# Design review of a minibinder against a DUF6879 domain-containing protein

The target was a DUF6879 domain-containing protein from Actinomycetota.

Target sequence: MTYAELLDAFEGAHSEVFRLEVQQSYAGVPDPGWEAWKAGRSLPTRTADTDEWLAKTAAKIAAGVRWIRVIVVDWPLDEYLRYALAAYEAHVAVGEKVYVVDRDVDPALASLVDDFWMIDEEFVAIMRFDAEHRPVGPAAPQGPVDKFIARRDLVLANASSLSEWVADHREQLSA

Starting binder sequence: MSEEERAERRAKKRKFREVYRLWREALEDPDADEDEIDDLLLELFELGSYFSDNPEEGMLGVLMSED

This is the structural model for those sequences.
Amino acid sequence: MTYAELLDAFEGAHSEVFRLEVQQSYAGVPDPGWEAWKAGRSLPTRTADTDEWLAKTAAKIAAGVRWIRVIVVDWPLDEYLRYALAAYEAHVAVGEKVYVVDRDVDPALASLVDDFWMIDEEFVAIMRFDAEHRPVGPAAPQGPVDKFIARRDLVLANASSLSEWVADHREQLSA
Amino acid sequence: MSEEERAERRAKKRKFREVYRLWREALEDPDADEDEIDDLLLELFELGSYFSDNPEEGMLGVLMSED
Repeated sequence: MTYAELLDAFEGAHSEVFRLEVQQSYAGVPDPGWEAWKAGRSLPTRTADTDEWLAKTAAKIAAGVRWIRVIVVDWPLDEYLRYALAAYEAHVAVGEKVYVVDRDVDPALASLVDDFWMIDEEFVAIMRFDAEHRPVGPAAPQGPVDKFIARRDLVLANASSLSEWVADHREQLSA
Repeated sequence: MSEEERAERRAKKRKFREVYRLWREALEDPDADEDEIDDLLLELFELGSYFSDNPEEGMLGVLMSED
């Protein structure tokens, strides 16, 4: 699978775009927000006016597409995830539905090891990463889309919204 | 946004598209050095970070844009 195929799927999205994130760090690539976080500086302000991806996300949401992201967290919480959860507030601000789930709340979640995009319950791209957390490109799924629909439904059944999850874990996020 | 900032963004998008083409060509070239392919991909993510906090989403955002 190529980035061009994934791009065509995003452009054709008309009902739902779903992302599962299971990596605990994406720090293998340049990330100015992560560098600011590590330095104790304020995160960059991101909006649909200044961020190309958020502009595209916002346009699809305005057209009626549901845009959903679920972040699976493992404990103890990786510092990159602490940063990422703070950074995802910009996605919520453009209308993306962002959820968090603790892997250990249901034994069925133990097998969730692939990041993926699923578009309109028809197109799935496995997002691959190397041992240094660098993206290596999308791959075609192994098996029918029904397995990915079931994974989405499982994580959503166990997830909290980003704001609810942060409120419930405020002490642990400060540690 | 200043005209200087707008010009920088346009230049970054043009550079991104150039590097993307080179990376795609290198992937299909049986004689291409794997270190060169990796360096091109890292450059794409560096340029993508100018357009989004998530470099991979920054790359997709630029590719979805028309210039």

All structures and binding effects described here were computed, not measured.

Design 1. The substitution was M to H at position 64, in binder helix 3. The starting sequence, serving as parent, could not be placed reliably on the target, so M64 had no assignable contacts. The change was predicted to weaken affinity and was dropped. The variant's placement was also uncertain, leaving no structural explanation.

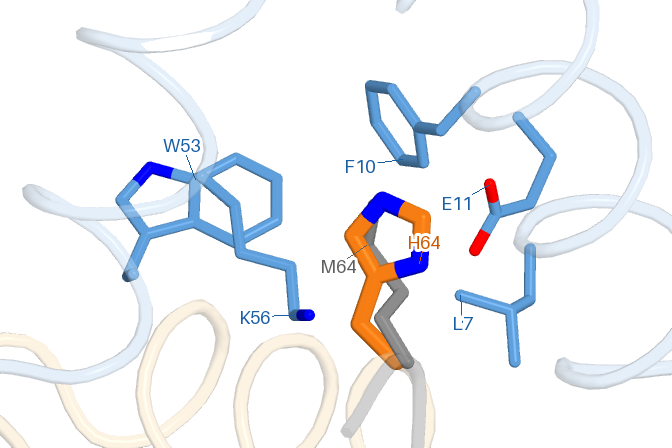
M to H at position 64, with the old side chain gray, the new one orange, and target L7, F10, E11, W53 and K56 blue. Only one of the repeated predictions is pictured each time, with dashes for its possible hydrogen bonds; only those that persist from model to model count as bonds in the text.

Design 2. E to S at position 57 shortened and neutralized a helix 3 side chain whose partners were likewise unknown. Predicted binding diminished, and the parent stayed. No dependable binding mode emerged to show why.

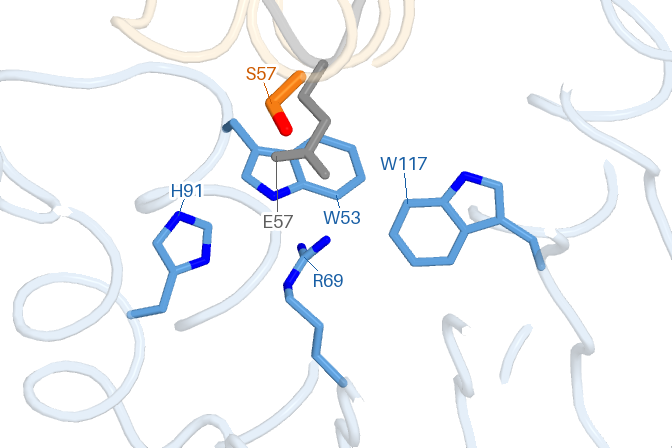
E to S at position 57, with target W53, R69, H91 and W117.

Design 3. E to M at position 56 and E to S at position 57 removed adjacent helix 3 charges, neither with defined contacts. Together they yielded a looser predicted binder and were discarded. The complex remained unresolved, and their separate effects could not be read.

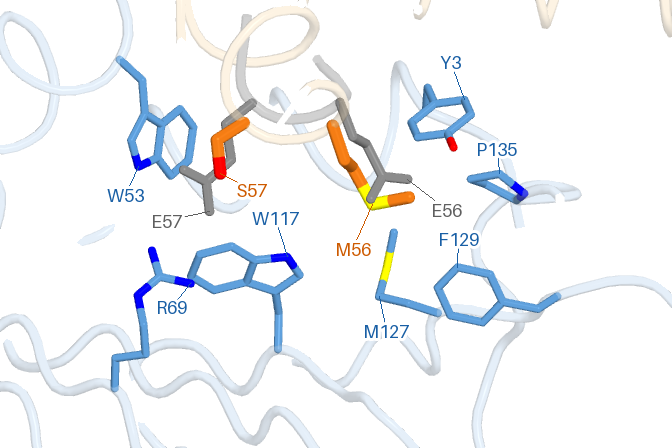
E to M at position 56 and E to S at position 57, with target Y3, W53, R69, W117 and P135.

Design 4. L to E at position 27 put a charge in place of a helix 1 leucine with no established partners. With it, the modelled complex appeared more stable, and this design became the parent. The binder now had a defined placement, although E27 made no lasting target contact. The effect was probably indirect, perhaps through removal of a hydrophobic patch that encouraged competing orientations.

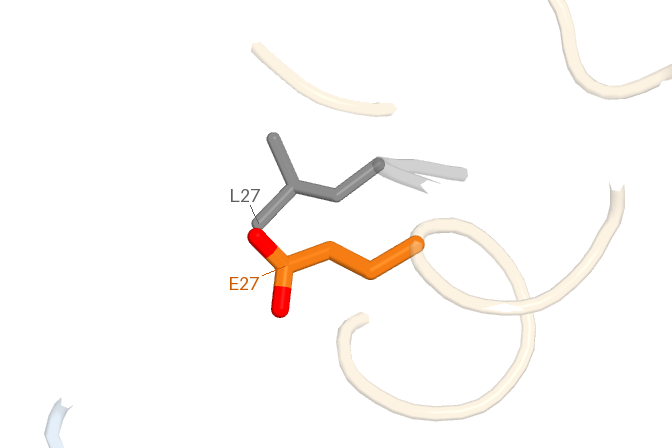
L to E at position 27, with no target residue near enough to draw.

Design 5. Helix 3 received E to F at position 56 and L to F at position 63. Binder E56 had hydrogen-bonded to target Y3 and rested against target Y3 and P135, while binder L63 touched target L7. Predicted binding deteriorated, and neither was kept. The binder lost its defined placement. A missing hydrogen bond or crowding by either ring could have been responsible.

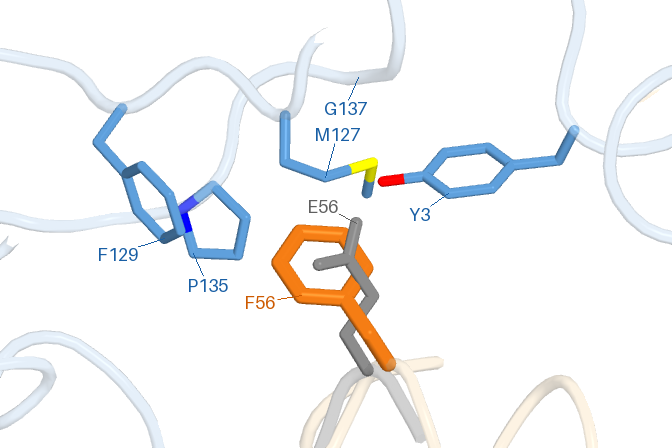
E to F at position 56, with target Y3, M127, F129, P135 and G137.

Design 6. M to I at position 59 accompanied M to V at position 64. In helix 3, M59 had lain against target Y3, and M64 against target L7, F10, E11 and K56, with a backbone hydrogen bond to that lysine. The pair weakened predicted affinity and was dropped. No reliable complex remained, possibly because these shorter, beta-branched residues lack methionine's reach and flexibility.

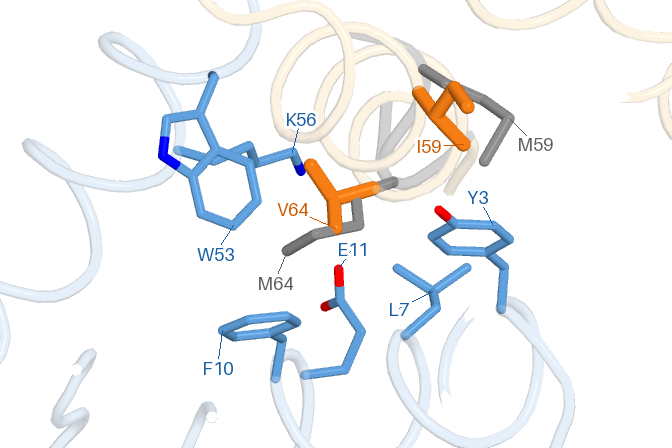
M to V at position 64 and M to I at position 59, with target Y3, L7, F10, E11, W53 and K56.

Design 7. L to I at position 60 reshaped a helix 3 side chain nestled among target L6, L7 and W53. The mutant's computed binding was diminished, so the parent stood. Its placement became uncertain. Since the two residues are isomers, the likely problem was shape, with branching next to the backbone fitting this patch poorly.

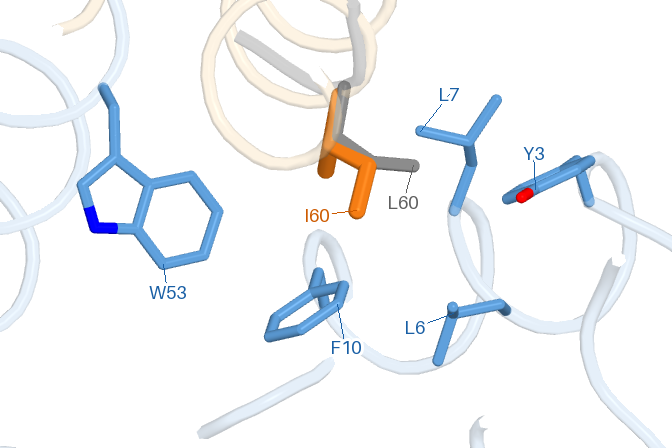
L to I at position 60, with target Y3, L6, L7, F10 and W53.

Design 8. F to Y at position 45, in helix 2, came with E to R at position 57. Binder F45 had touched target V29 and P135. Binder E57 had lain against target W53 and W117, hydrogen-bonded to the former and formed a salt bridge with target R69, close to the like charge of target E21. The substitutions gave a looser predicted binder and were rejected. The orientation was no longer clear. Repulsion from target R69 or burial of the new hydroxyl were both plausible causes.

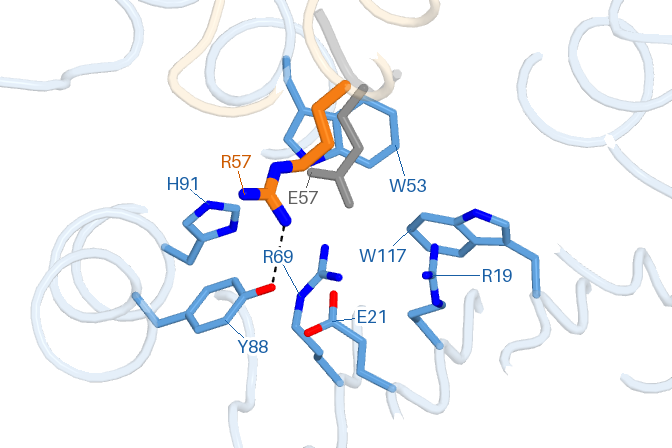
E to R at position 57, with target R19, E21, W53, R69 and W117.

Design 9. F to L at position 45 replaced the ring against target V29 and P135 with a smaller aliphatic group. Carrying it, the modelled complex appeared far more stable, and the design became the parent. L45 kept the same partners. Binder S49 gained a hydrogen bond to the backbone of target P30, and the backbone of binder S52 gained one to target R46. Binder D53, however, lost its salt bridge with target R46 and approached the like-charged target D51. Leucine may have let helix 2 and the following loop settle better overall.

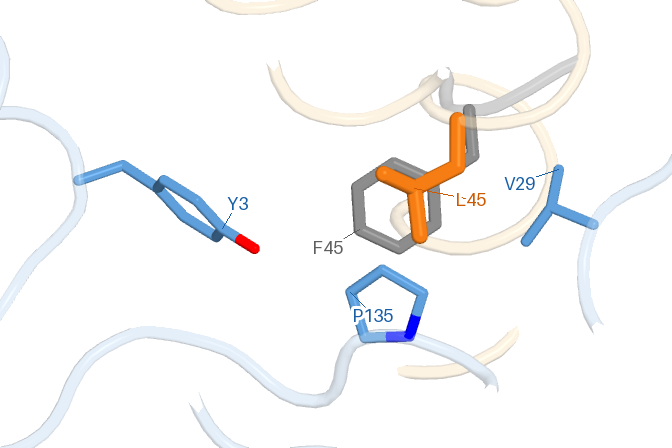
F to L at position 45, with target Y3, V29 and P135.

Design 10. E to P at position 3, early in helix 1, was paired with L to M at position 60. Binder E3 had no regular target partner, whereas L60 touched target Y3, L7 and W53. Predicted binding improved, and both were carried forward. P3 stayed out of contact, M60 reached target L6 and F10 as well as leucine's partners, and binder M64 regained its backbone hydrogen bond to target K56. Fuller hydrophobic packing seemed the likelier cause, but it was not separated from any effect of proline.

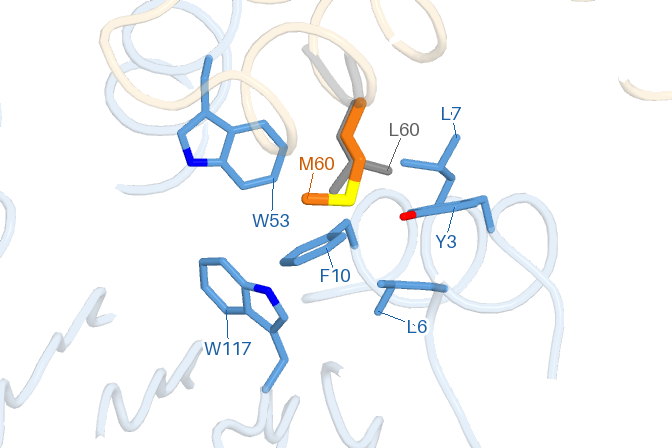
L to M at position 60, with target Y3, L6, L7, F10 and W53.

Design 11. K to N at position 13 replaced a helix 1 lysine that formed a salt bridge with target E52. The substitution was predicted to weaken affinity and was not retained. N13 had no persistent contact, and hydrogen bonds from binder D53 to target H91 and from the binder M64 backbone to target K56 disappeared. Asparagine presumably lacked the length and charge to hold the glutamate.

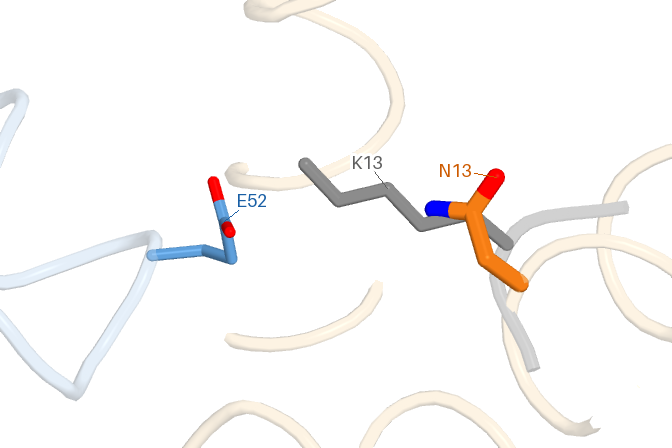
K to N at position 13, with target E52.

Design 12. E to V at position 57 exchanged the glutamate that engaged target W53, R69 and W117 for a short nonpolar residue. Computed binding was greatly diminished, and the parent stayed. The binder could no longer be positioned with confidence. Valine could supply neither the salt bridge nor the hydrogen bond, which probably mattered more than relieving repulsion from target E21.

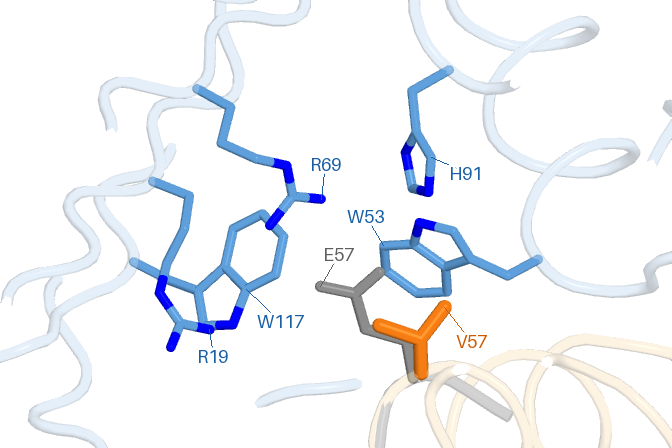
E to V at position 57, with target R19, W53, R69, H91 and W117.

Design 13. W to Y at position 23, in helix 1, was combined with Y to E at position 50, in helix 2. Binder W23 had leaned on target Y3, and binder Y50 had only grazed target R46. These changes yielded a tighter predicted binder, which became the parent. Y23 still met target Y3, binder L41 joined it there, and E50 had no stable partner. The smaller ring may have allowed closer packing, though either substitution could have supplied the gain.

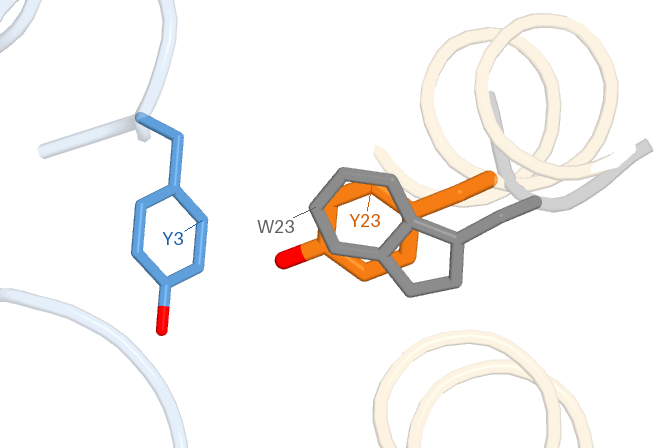
W to Y at position 23, with target Y3.

Design 14. The substitutions were E to K at position 46, in helix 2, and P to K at position 55, in helix 3. Binder E46 had touched target P30, and binder P55 target V29 and D31. With both lysines, the modelled complex appeared less stable than the parent, and they were dropped. K46 still touched target P30. K55 formed a salt bridge with target E21, hydrogen-bonded to target Y88 and contacted target Y26, but sat near target R69. Binder L42 and S49 gained packing against target P30 and P32, respectively. Repulsion from the arginine or loss of proline's rigidity may have outweighed the added contacts.

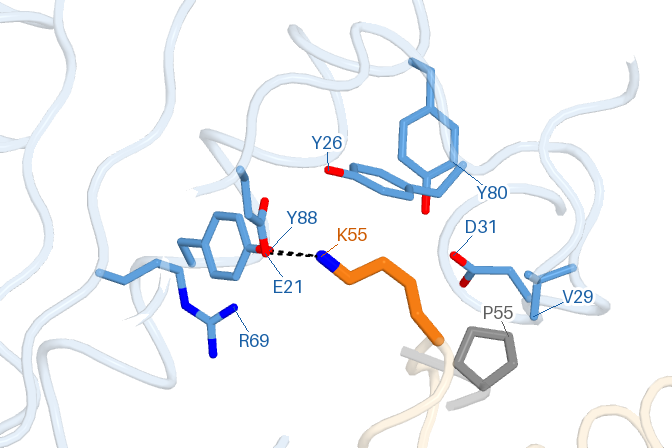
P to K at position 55, with target E21, Y26, V29, D31, R69 and Y88.

Design 15. K to R at position 13 came with L to F at position 45. Binder K13 had made packing and salt-bridge contacts with target E52, and binder L45 sat against target V29 and P135. Predicted binding deteriorated sharply, so the parent remained. R13 kept the salt bridge but not the packing, F45 kept leucine's partners, and binder S65 gained a hydrogen bond to target E52. These contacts hardly explained so large a loss. Design 9 pointed to phenylalanine, although arginine may have contributed.

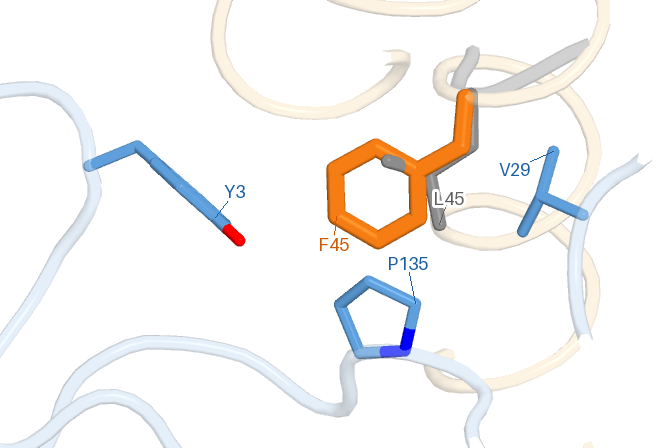
L to F at position 45, with target Y3, V29 and P135.

Design 16. L to D at position 42 altered a helix 2 residue that brushed target V29 and R134. It weakened predicted affinity and was discarded. D42 only skimmed target R134 and formed no salt bridge. Aspartate's low helix propensity or the loss of peripheral hydrophobic surface may have been the cost.

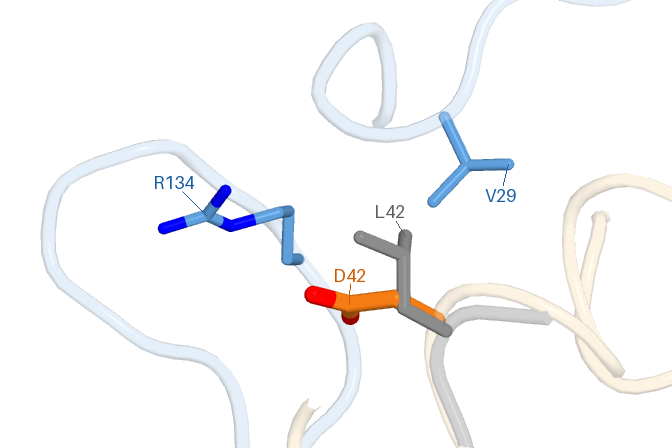
L to D at position 42, with target V29 and R134.

Design 17. R to E at position 9, in helix 1, accompanied E to Y at position 57. Binder R9 had formed a salt bridge with target E52, and binder E57 still engaged target W53, R69 and W117. The mutant's predicted binding was diminished, and neither change was kept. E9 faced the like charge of target E52. Y57 hydrogen-bonded to target E21 and R69 and lay against target W53, R69, H91 and W117. Binder G61 replaced M64 in making a backbone hydrogen bond to target K56, binder V62 met target E52, and binder M60 lost target L6. Giving up the salt bridges plausibly cost more than the ring recovered.

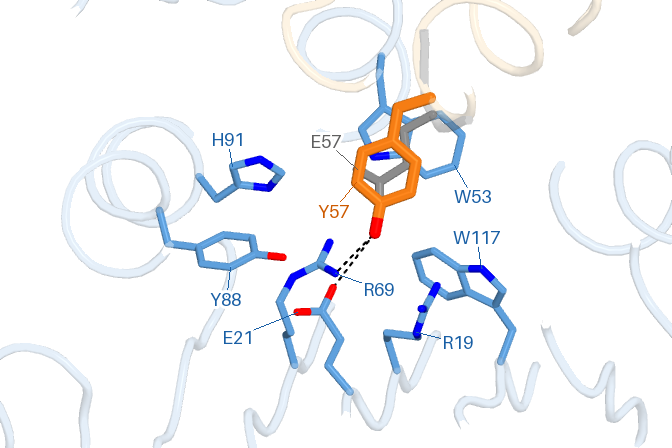
E to Y at position 57, with target E21, W53, R69, H91 and W117.

Design 18. F to L at position 16 trimmed a helix 1 residue that had no sustained target contact. It yielded a tighter predicted binder and was kept. L16 also stayed off the target, but binder Y20 gained a hydrogen bond to the backbone of target A4. Target E52 lost its salt bridge with binder R9, along with its packing and backbone hydrogen bond with binder F51. The contacts alone did not explain the gain, which may have come from repacking within the binder.

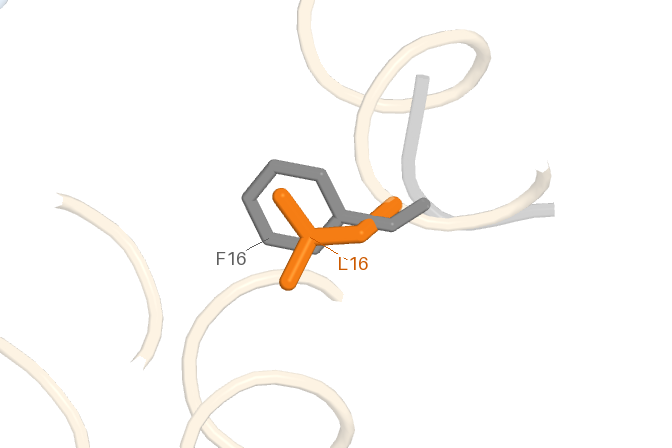
F to L at position 16, with no target residue near enough to draw.

Design 18 was the best overall, with a confidently modelled interface and far better predicted binding than the start. Its accumulated substitutions gave it P3, L16, Y23, E27, L45, E50 and M60.

Final binder sequence: MSPEERAERRAKKRKLREVYRLYREAEEDPDADEDEIDDLLLELLELGSEFSDNPEEGMMGVLMSED

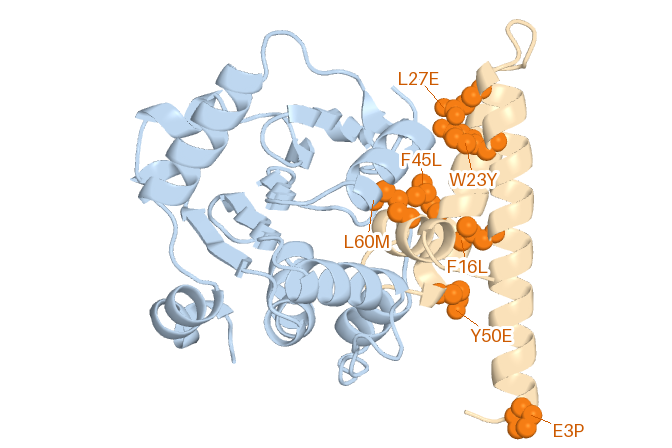
The whole final complex, with the target pale blue, the binder pale orange and side chains that differ from the start as orange spheres.

The predictions favored an interface built around binder helix 3. There M59, M60, L63 and M64 covered the hydrophobic patch of target Y3, L6, L7, F10 and W53, which appeared to suit flexible nonpolar side chains without beta branching. Beside them, glutamate was preferred at position 57, engaging target R69 and W53, and every design that replaced it fared worse. Binder E56 hydrogen-bonded to target Y3 and binder P55 touched target V29, though neither was varied alone.

Outside that helix, the clearest predicted preference was for leucine over phenylalanine at position 45, against target V29 and P135. Binder Y23 and L41 completed the packing around target Y3, and a long positive side chain, K13, suited target E52. Binder L16 and E27 each helped without steady target contact. The predictions argued against rings at position 45, isoleucine at 60, aspartate at 42 and asparagine at 13 and, less certainly because they came from paired substitutions, against positive charge near target R69 or negative charge near target E52.